Target, a VOC domain-containing protein: MYLEHVNLVVDDIEQMLNFYQAAFPHWRVRSEGSGSWHGKPRNWLHFGDDYHYLALSDHGEGSNRELSGHSLGLAHFAYVVQSVDRVVARLVQAGYAVDKQGTQHPHRKNVYFIDPAGFEVEFVEYMSDIPAERNSD

Starting nanobody (VHH): QVQLQESGGGLVQAGGSLRLSCAASGSTSNILTMGWYRQAPGKEREFVAAISRYGLITYRDSVKGRFTISRDNAKNTVYLQMNSLKPEDTAVYYCAAAVLLGGRVRFYWGQGTQVTVSS

Here is the predicted structure of the unmutated complex.
Amino acid sequence: MYLEHVNLVVDDIEQMLNFYQAAFPHWRVRSEGSGSWHGKPRNWLHFGDDYHYLALSDHGEGSNRELSGHSLGLAHFAYVVQSVDRVVARLVQAGYAVDKQGTQHPHRKNVYFIDPAGFEVEFVEYMSDIPAERNSD
Amino acid sequence: QVQLQESGGGLVQAGGSLRLSCAASGSTSNILTMGWYRQAPGKEREFVAAISRYGLITYRDSVKGRFTISRDNAKNTVYLQMNSLKPEDTAVYYCAAAVLLGGRVRFYWGQGTQVTVSS
């Protein structure tokens, strides 16, 4: 079992594609279309590889929640990656910067970015396949 | 609205040093990161260094140990100390800032400052 996708409502799909393409160079638009969602016209797409994707819809209005605030909503989501350093290198070359880093840990390394739509996204690398080591505090 | 002003560029001999400054003004309360990019003629812009609002520093591998980024929060200013300069460091250096404004990330760029390293 795995999380099949996340669907994010945004106001600018192209800016989001620029960010996630830099993070994951092998990702591509798998499908796309247009229509309406509860009376508002919108475009949508699925961006990913053959197995995993991010869904984006552009019917968003207003601003994303304040990440340092107390409103209900998405705090962050995360991707396991083979190398945090390589993801960071690609993202900084594309103009994005690391926001914060997770606590030092012998068996994992993680960093956080804020994507163009204001969502916090985490990239995590594990240096162990043993659950007790991966999940230790 | 954020405005970025670079200074400190110039001509220097190989092995020399320069210190770049970038002052941010305007709506600076939610700057997430500030950093430096450079572009040599005929080449793509490349990342040099950045510092986040939490003090996390990232460098391009080719400048590690030679360049140091630092920040003065009271002045909303970042500095790039460039030591042991090489001719291949010759470029226009651009200050960049990512700002969280209205729940969205906005990117701002300075006009650039020329750094020329002669042999």

The site centres on target residues Gly95 to Gln101, a loop running into a strand. Around them lie helical Val92 and Gln93, a patch containing Ile114 and Pro116, and loop residues Asp11 and Ser63. The starting nanobody meets this surface with all three CDR loops and with its framework residues Tyr37, Arg45 and Phe47. Numbering runs sequentially along each chain and follows no antibody scheme.

Every structure and outcome here is computed, and none has been tested experimentally. Each variant is compared with the parent sequence, meaning the best design up to that point.

Problem: What does R53D in CDR2 do to binding?

Solution: The mutation is predicted to be severely damaging and is dropped. The binder's Arg53 forms a salt bridge with target Asp99, whereas the variant cannot be placed on the target with confidence. Aspartate removes the positive partner and would put one negative charge near another, which plausibly explains the loss.

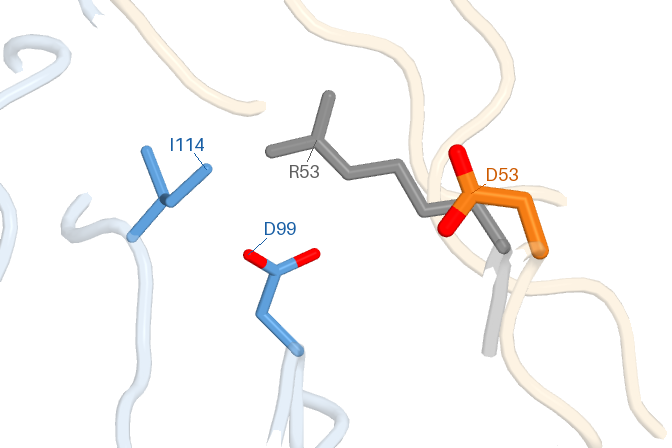
R53D near target Asp99 and Ile114, with the variant overlaid on the parent's pose, the old side chain gray, the new one orange and target residues blue. These views use one predicted model apiece and draw its polar contacts as dashes; the description keeps to bonds found in a majority of the models.

Problem: How does R104H in CDR3 fare?

Solution: Predicted affinity is lower, so Arg104 stays. This binder arginine lies against target Asp11 and forms a salt bridge with it. Histidine still touches Asp11 and offers a hydrogen bond, but it is shorter and mostly uncharged at neutral pH. A hydrogen bond seems an incomplete substitute for the charge pair.

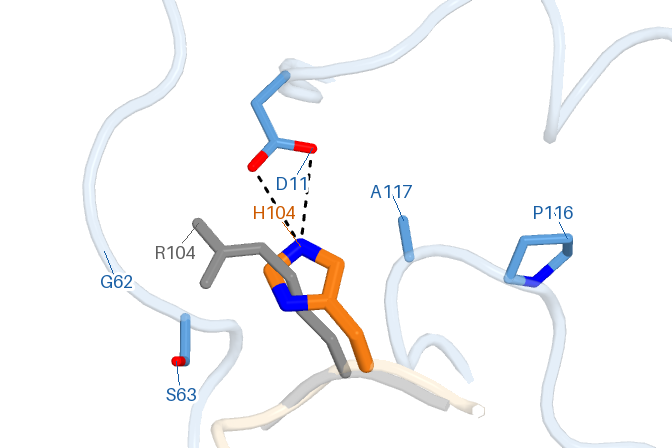
R104H with target Asp11, Gly62, Ser63, Pro116 and Ala117.

Problem: What follows from T58F in CDR2?

Solution: The calculation strongly disfavors it, and the parent sequence stands. The binder's Thr58 only grazes target Val88, Val92 and Val98, and with phenylalanine no reliable binding arrangement emerges. Although these valines are hydrophobic, the space beside them is probably too tight for a rigid aromatic ring.

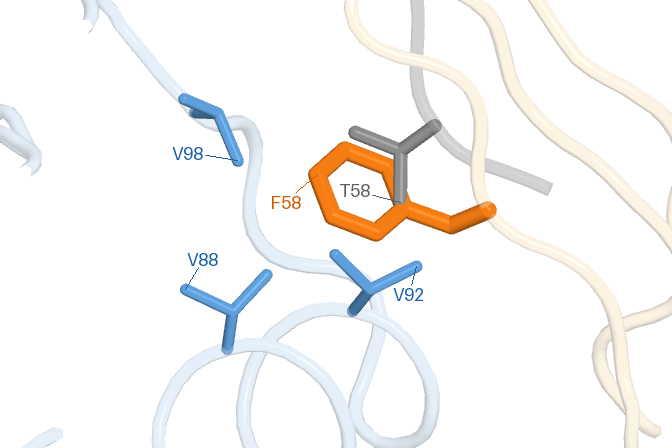
T58F beside target Val88, Val92 and Val98.

Problem: What is the effect of A98Q in CDR3?

Solution: It is predicted to strengthen binding greatly, and the variant becomes the parent sequence. The binder's Ala98 has no consistent contact with the target. Glutamine reaches far enough to rest against target Tyr96 and hydrogen bond to the backbone of target Ala97. The gain likely comes from giving an idle position both packing and a polar contact, since an amide is well suited to pairing with the exposed backbone of a loop.

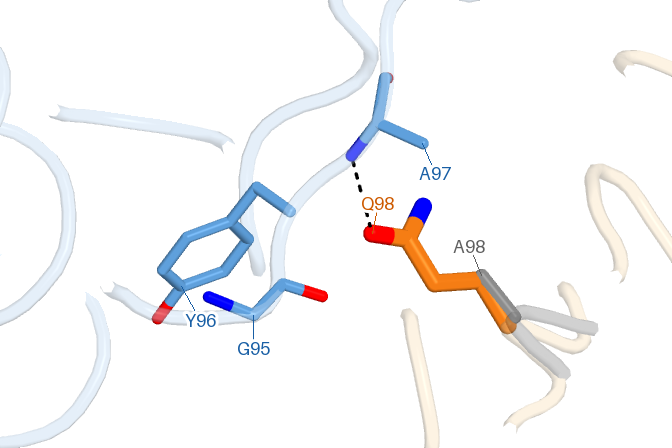
A98Q facing target Gly95, Tyr96 and Ala97.

Problem: What happens with Q98W at the same binder position?

Solution: The mutation is predicted to weaken binding, and Gln98 is retained. Tryptophan covers target Gly95, Tyr96 and Ala97, and its hydrogen bond goes to the backbone of Gly95 instead of Ala97. Binder Thr33 also gains a bond to the backbone of target Val98. However, binder Arg104 loses its packing against target Asp11, and binder Val105 loses both its packing and its backbone hydrogen bond with target Pro116. The large ring appears to win local contact by displacing another part of CDR3.

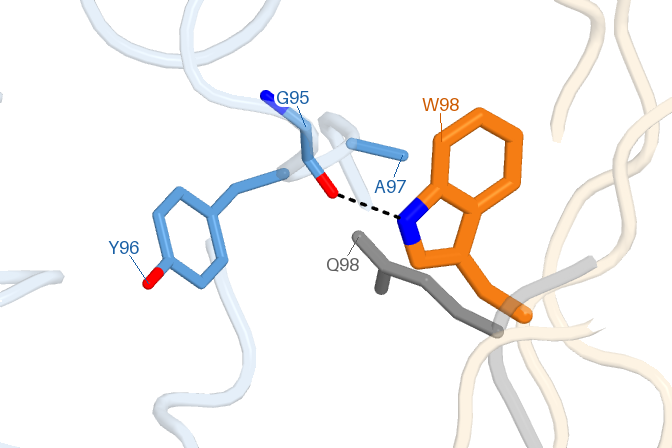
Q98W with target Gly95, Tyr96 and Ala97.

Problem: How does R104Y in CDR3 compare with the parent sequence?

Solution: It is disfavored by the calculation and set aside. Tyrosine still lies against target Asp11 but cannot form the salt bridge, and the backbone hydrogen bond from binder Gly102 to target Ser63 also disappears. Histidine and tyrosine both preserve contact with Asp11 and both fall short, which suggests that the positive charge matters.

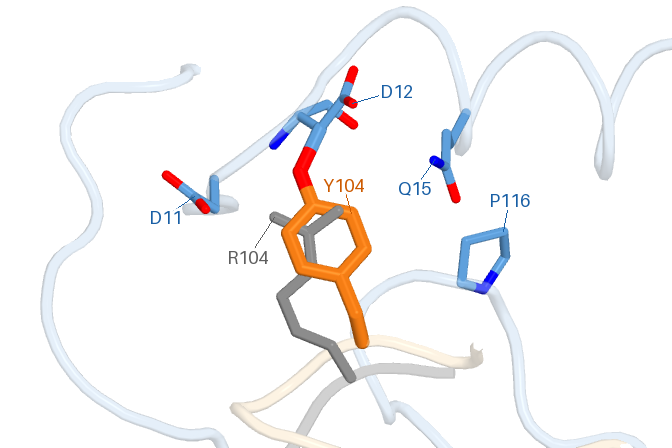
R104Y among target Asp11, Asp12, Gln15 and Pro116.

Problem: What does Y54K in CDR2 change?

Solution: Predicted affinity is far lower, so Tyr54 remains. The binder's ring rests on target Asp99 and Lys100, while the lysine variant yields no trustworthy model of the complex. Lysine might in principle pair with Asp99, but it gives up the flat packing surface and brings a positive charge toward target Lys100. Either effect could contribute.

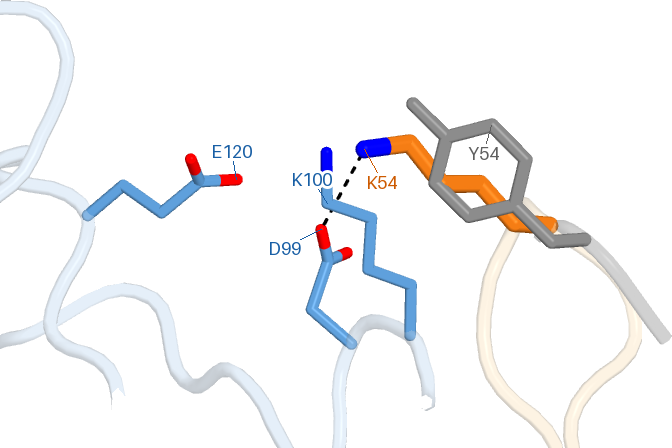
Y54K near target Asp99, Lys100 and Glu120.

Problem: What comes of G102D in CDR3?

Solution: The mutation is predicted to be tolerated, with no clear gain, and is not adopted. The backbone of binder Gly102 hydrogen bonds to target Ser63, whereas aspartate makes only glancing contact there. That bond apparently contributes little, or its loss is offset in a way the contacts do not show.

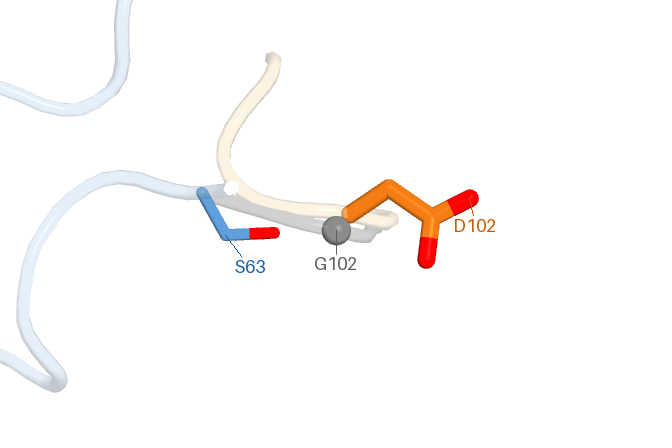
G102D beside target Ser63.

Problem: How does the binder respond to Q98R in CDR3?

Solution: Binding is predicted to weaken sharply, and the parent sequence is unchanged. Arginine keeps the packing against target Tyr96 but loses glutamine's hydrogen bond to the backbone of target Ala97. The longer, charged side chain probably fits poorly where a neutral amide finds a partner.

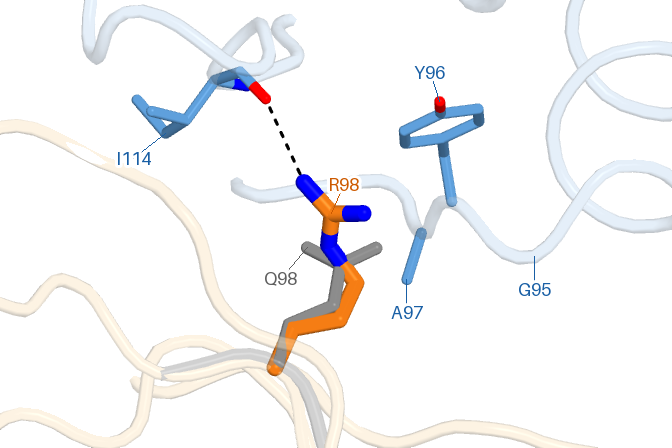
Q98R with target Gly95, Tyr96, Ala97 and Ile114.

Problem: What is the outcome of L56V in CDR2?

Solution: It is predicted to be advantageous, and Val56 joins Gln98 in the parent sequence. Leucine and valine both sit against target Val98, Lys100 and Gln101, so the contacts do not explain the gain. The smaller, less flexible valine may simply settle more easily against this stretch of the target.

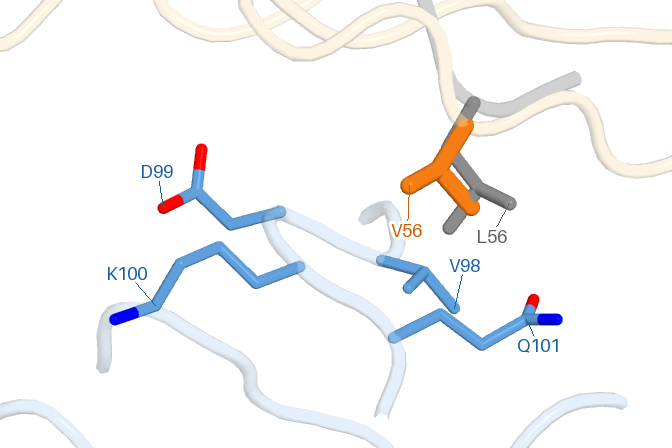
L56V against target Val98, Asp99, Lys100 and Gln101.

Problem: With Val56 in the binder, what does Q98R do?

Solution: Predicted affinity is again lower, though by less than before, and Gln98 stays. This time arginine hydrogen bonds to the backbones of target Gly95 and Ile114 while still touching Tyr96. Like tryptophan and the earlier arginine, it lacks the bond to target Ala97. The pattern suggests that glutamine's particular fit is worth more than alternative hydrogen bonds nearby.

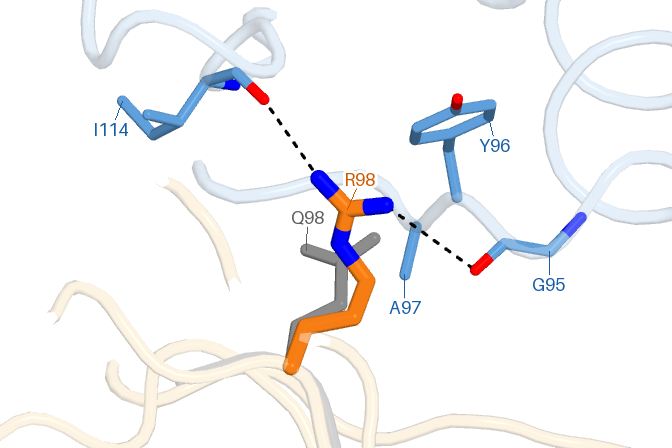
Q98R in the Val56 binder, with target Gly95, Tyr96, Ala97 and Ile114.

Problem: Where does A50L in CDR2 leave the design?

Solution: The calculation disfavors it, so Ala50 is kept. The binder's alanine just brushes target Ala97. Leucine packs against target Val92 and Ala97, and binder Gln98 gains a hydrogen bond to the backbone of target Gly95. These added contacts do not account for the decline, although crowding near the middle of the interface is one possibility.

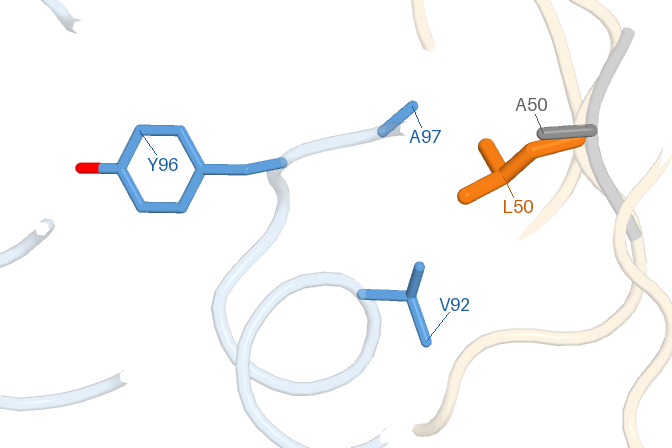
A50L near target Val92, Tyr96 and Ala97.

Problem: What happens with G102F in CDR3?

Solution: Predicted affinity is essentially unchanged, and the parent sequence keeps glycine. Phenylalanine preserves the backbone hydrogen bond to target Ser63, but its ring adds no steady contact. With aspartate also neutral in effect, the side chain at this binder position seems to matter little.

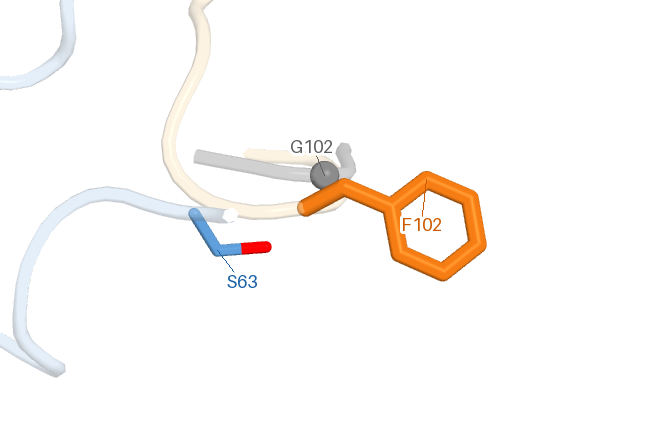
G102F beside target Ser63.

Problem: How does L100Y in CDR3 fare?

Solution: It is predicted to strengthen binding and is carried forward. The binder's Leu100 scarcely reaches target Ile114 and Gly118. Tyrosine packs against both, as well as target Leu67, and hydrogen bonds to the backbone of target Arg65. Elsewhere, binder Leu32 gains contact with target Leu67, while binder Phe107 loses contact with target Gly95. Tyrosine likely suits this spot because its ring can cover a hydrophobic patch while its hydroxyl can reach a polar backbone group.

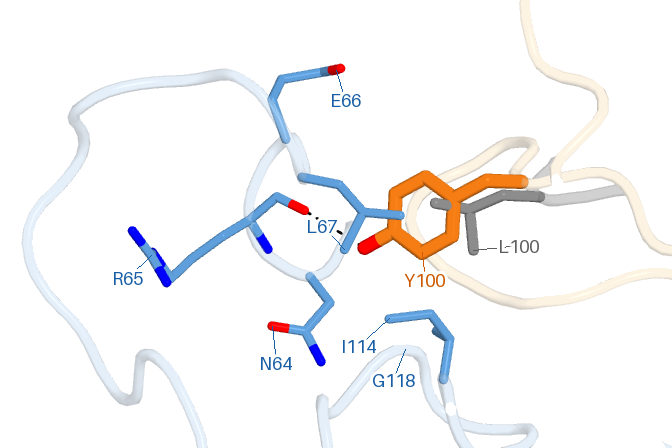
L100Y with target Arg65, Leu67, Ile114 and Gly118.

Problem: What is the effect of V56I in CDR2?

Solution: It is predicted to be tolerated without benefit, so Val56 stays. Isoleucine touches the same target residues, Val98, Lys100 and Gln101. Because it is as large as leucine yet performs like valine, the earlier gain may owe more to branching at the beta carbon, which valine and isoleucine share, than to smaller size.

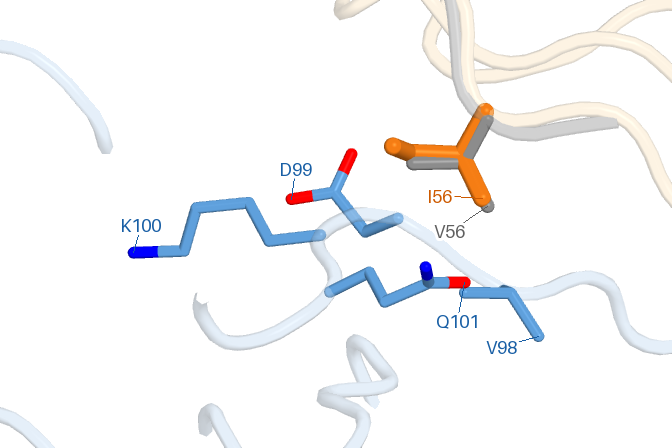
V56I against target Val98, Asp99, Lys100 and Gln101.

The best design overall carries A98Q, L56V and L100Y. Its predicted affinity is far higher than that of the starting nanobody, and its interface is modelled with confidence.

Final nanobody: QVQLQESGGGLVQAGGSLRLSCAASGSTSNILTMGWYRQAPGKEREFVAAISRYGVITYRDSVKGRFTISRDNAKNTVYLQMNSLKPEDTAVYYCAAQVYLGGRVRFYWGQGTQVTVSS

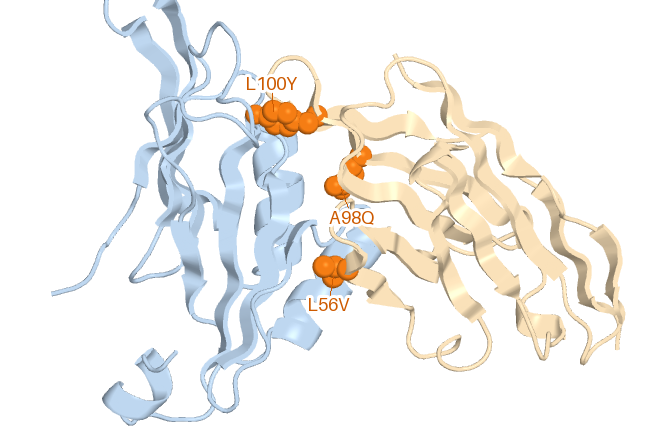
The final complex, with the target pale blue, the binder pale orange and the side chains that differ from the start as orange spheres.

The predictions favor a binder that meets the target's aspartates with positive charge, Arg53 at target Asp99 and Arg104 at target Asp11. Along the central stretch of the site, they favor a neutral amide at binder position 98 to pair with the backbone of target Ala97, tyrosine at 54 over target Asp99 and Lys100, and a beta-branched hydrophobic residue at 56. At binder position 100, tyrosine links the target's Leu67 and Ile114 patch to the backbone of its Arg65. The modelled interface also rests on binder Tyr37, Arg45 and Phe47 at the target helix, and on binder Leu32, Thr33, Ser52, Val105 and Phe107, though no variant tests these positions.

In the binder, the calculations argue against a negative charge at 53, lysine at 54, histidine or tyrosine at 104, and tryptophan or arginine at 98. They also favor keeping positions 50 and 58 small, while position 102 accepts quite different side chains. Added contact is not enough by itself, and larger side chains appear to help only where the target has room for them.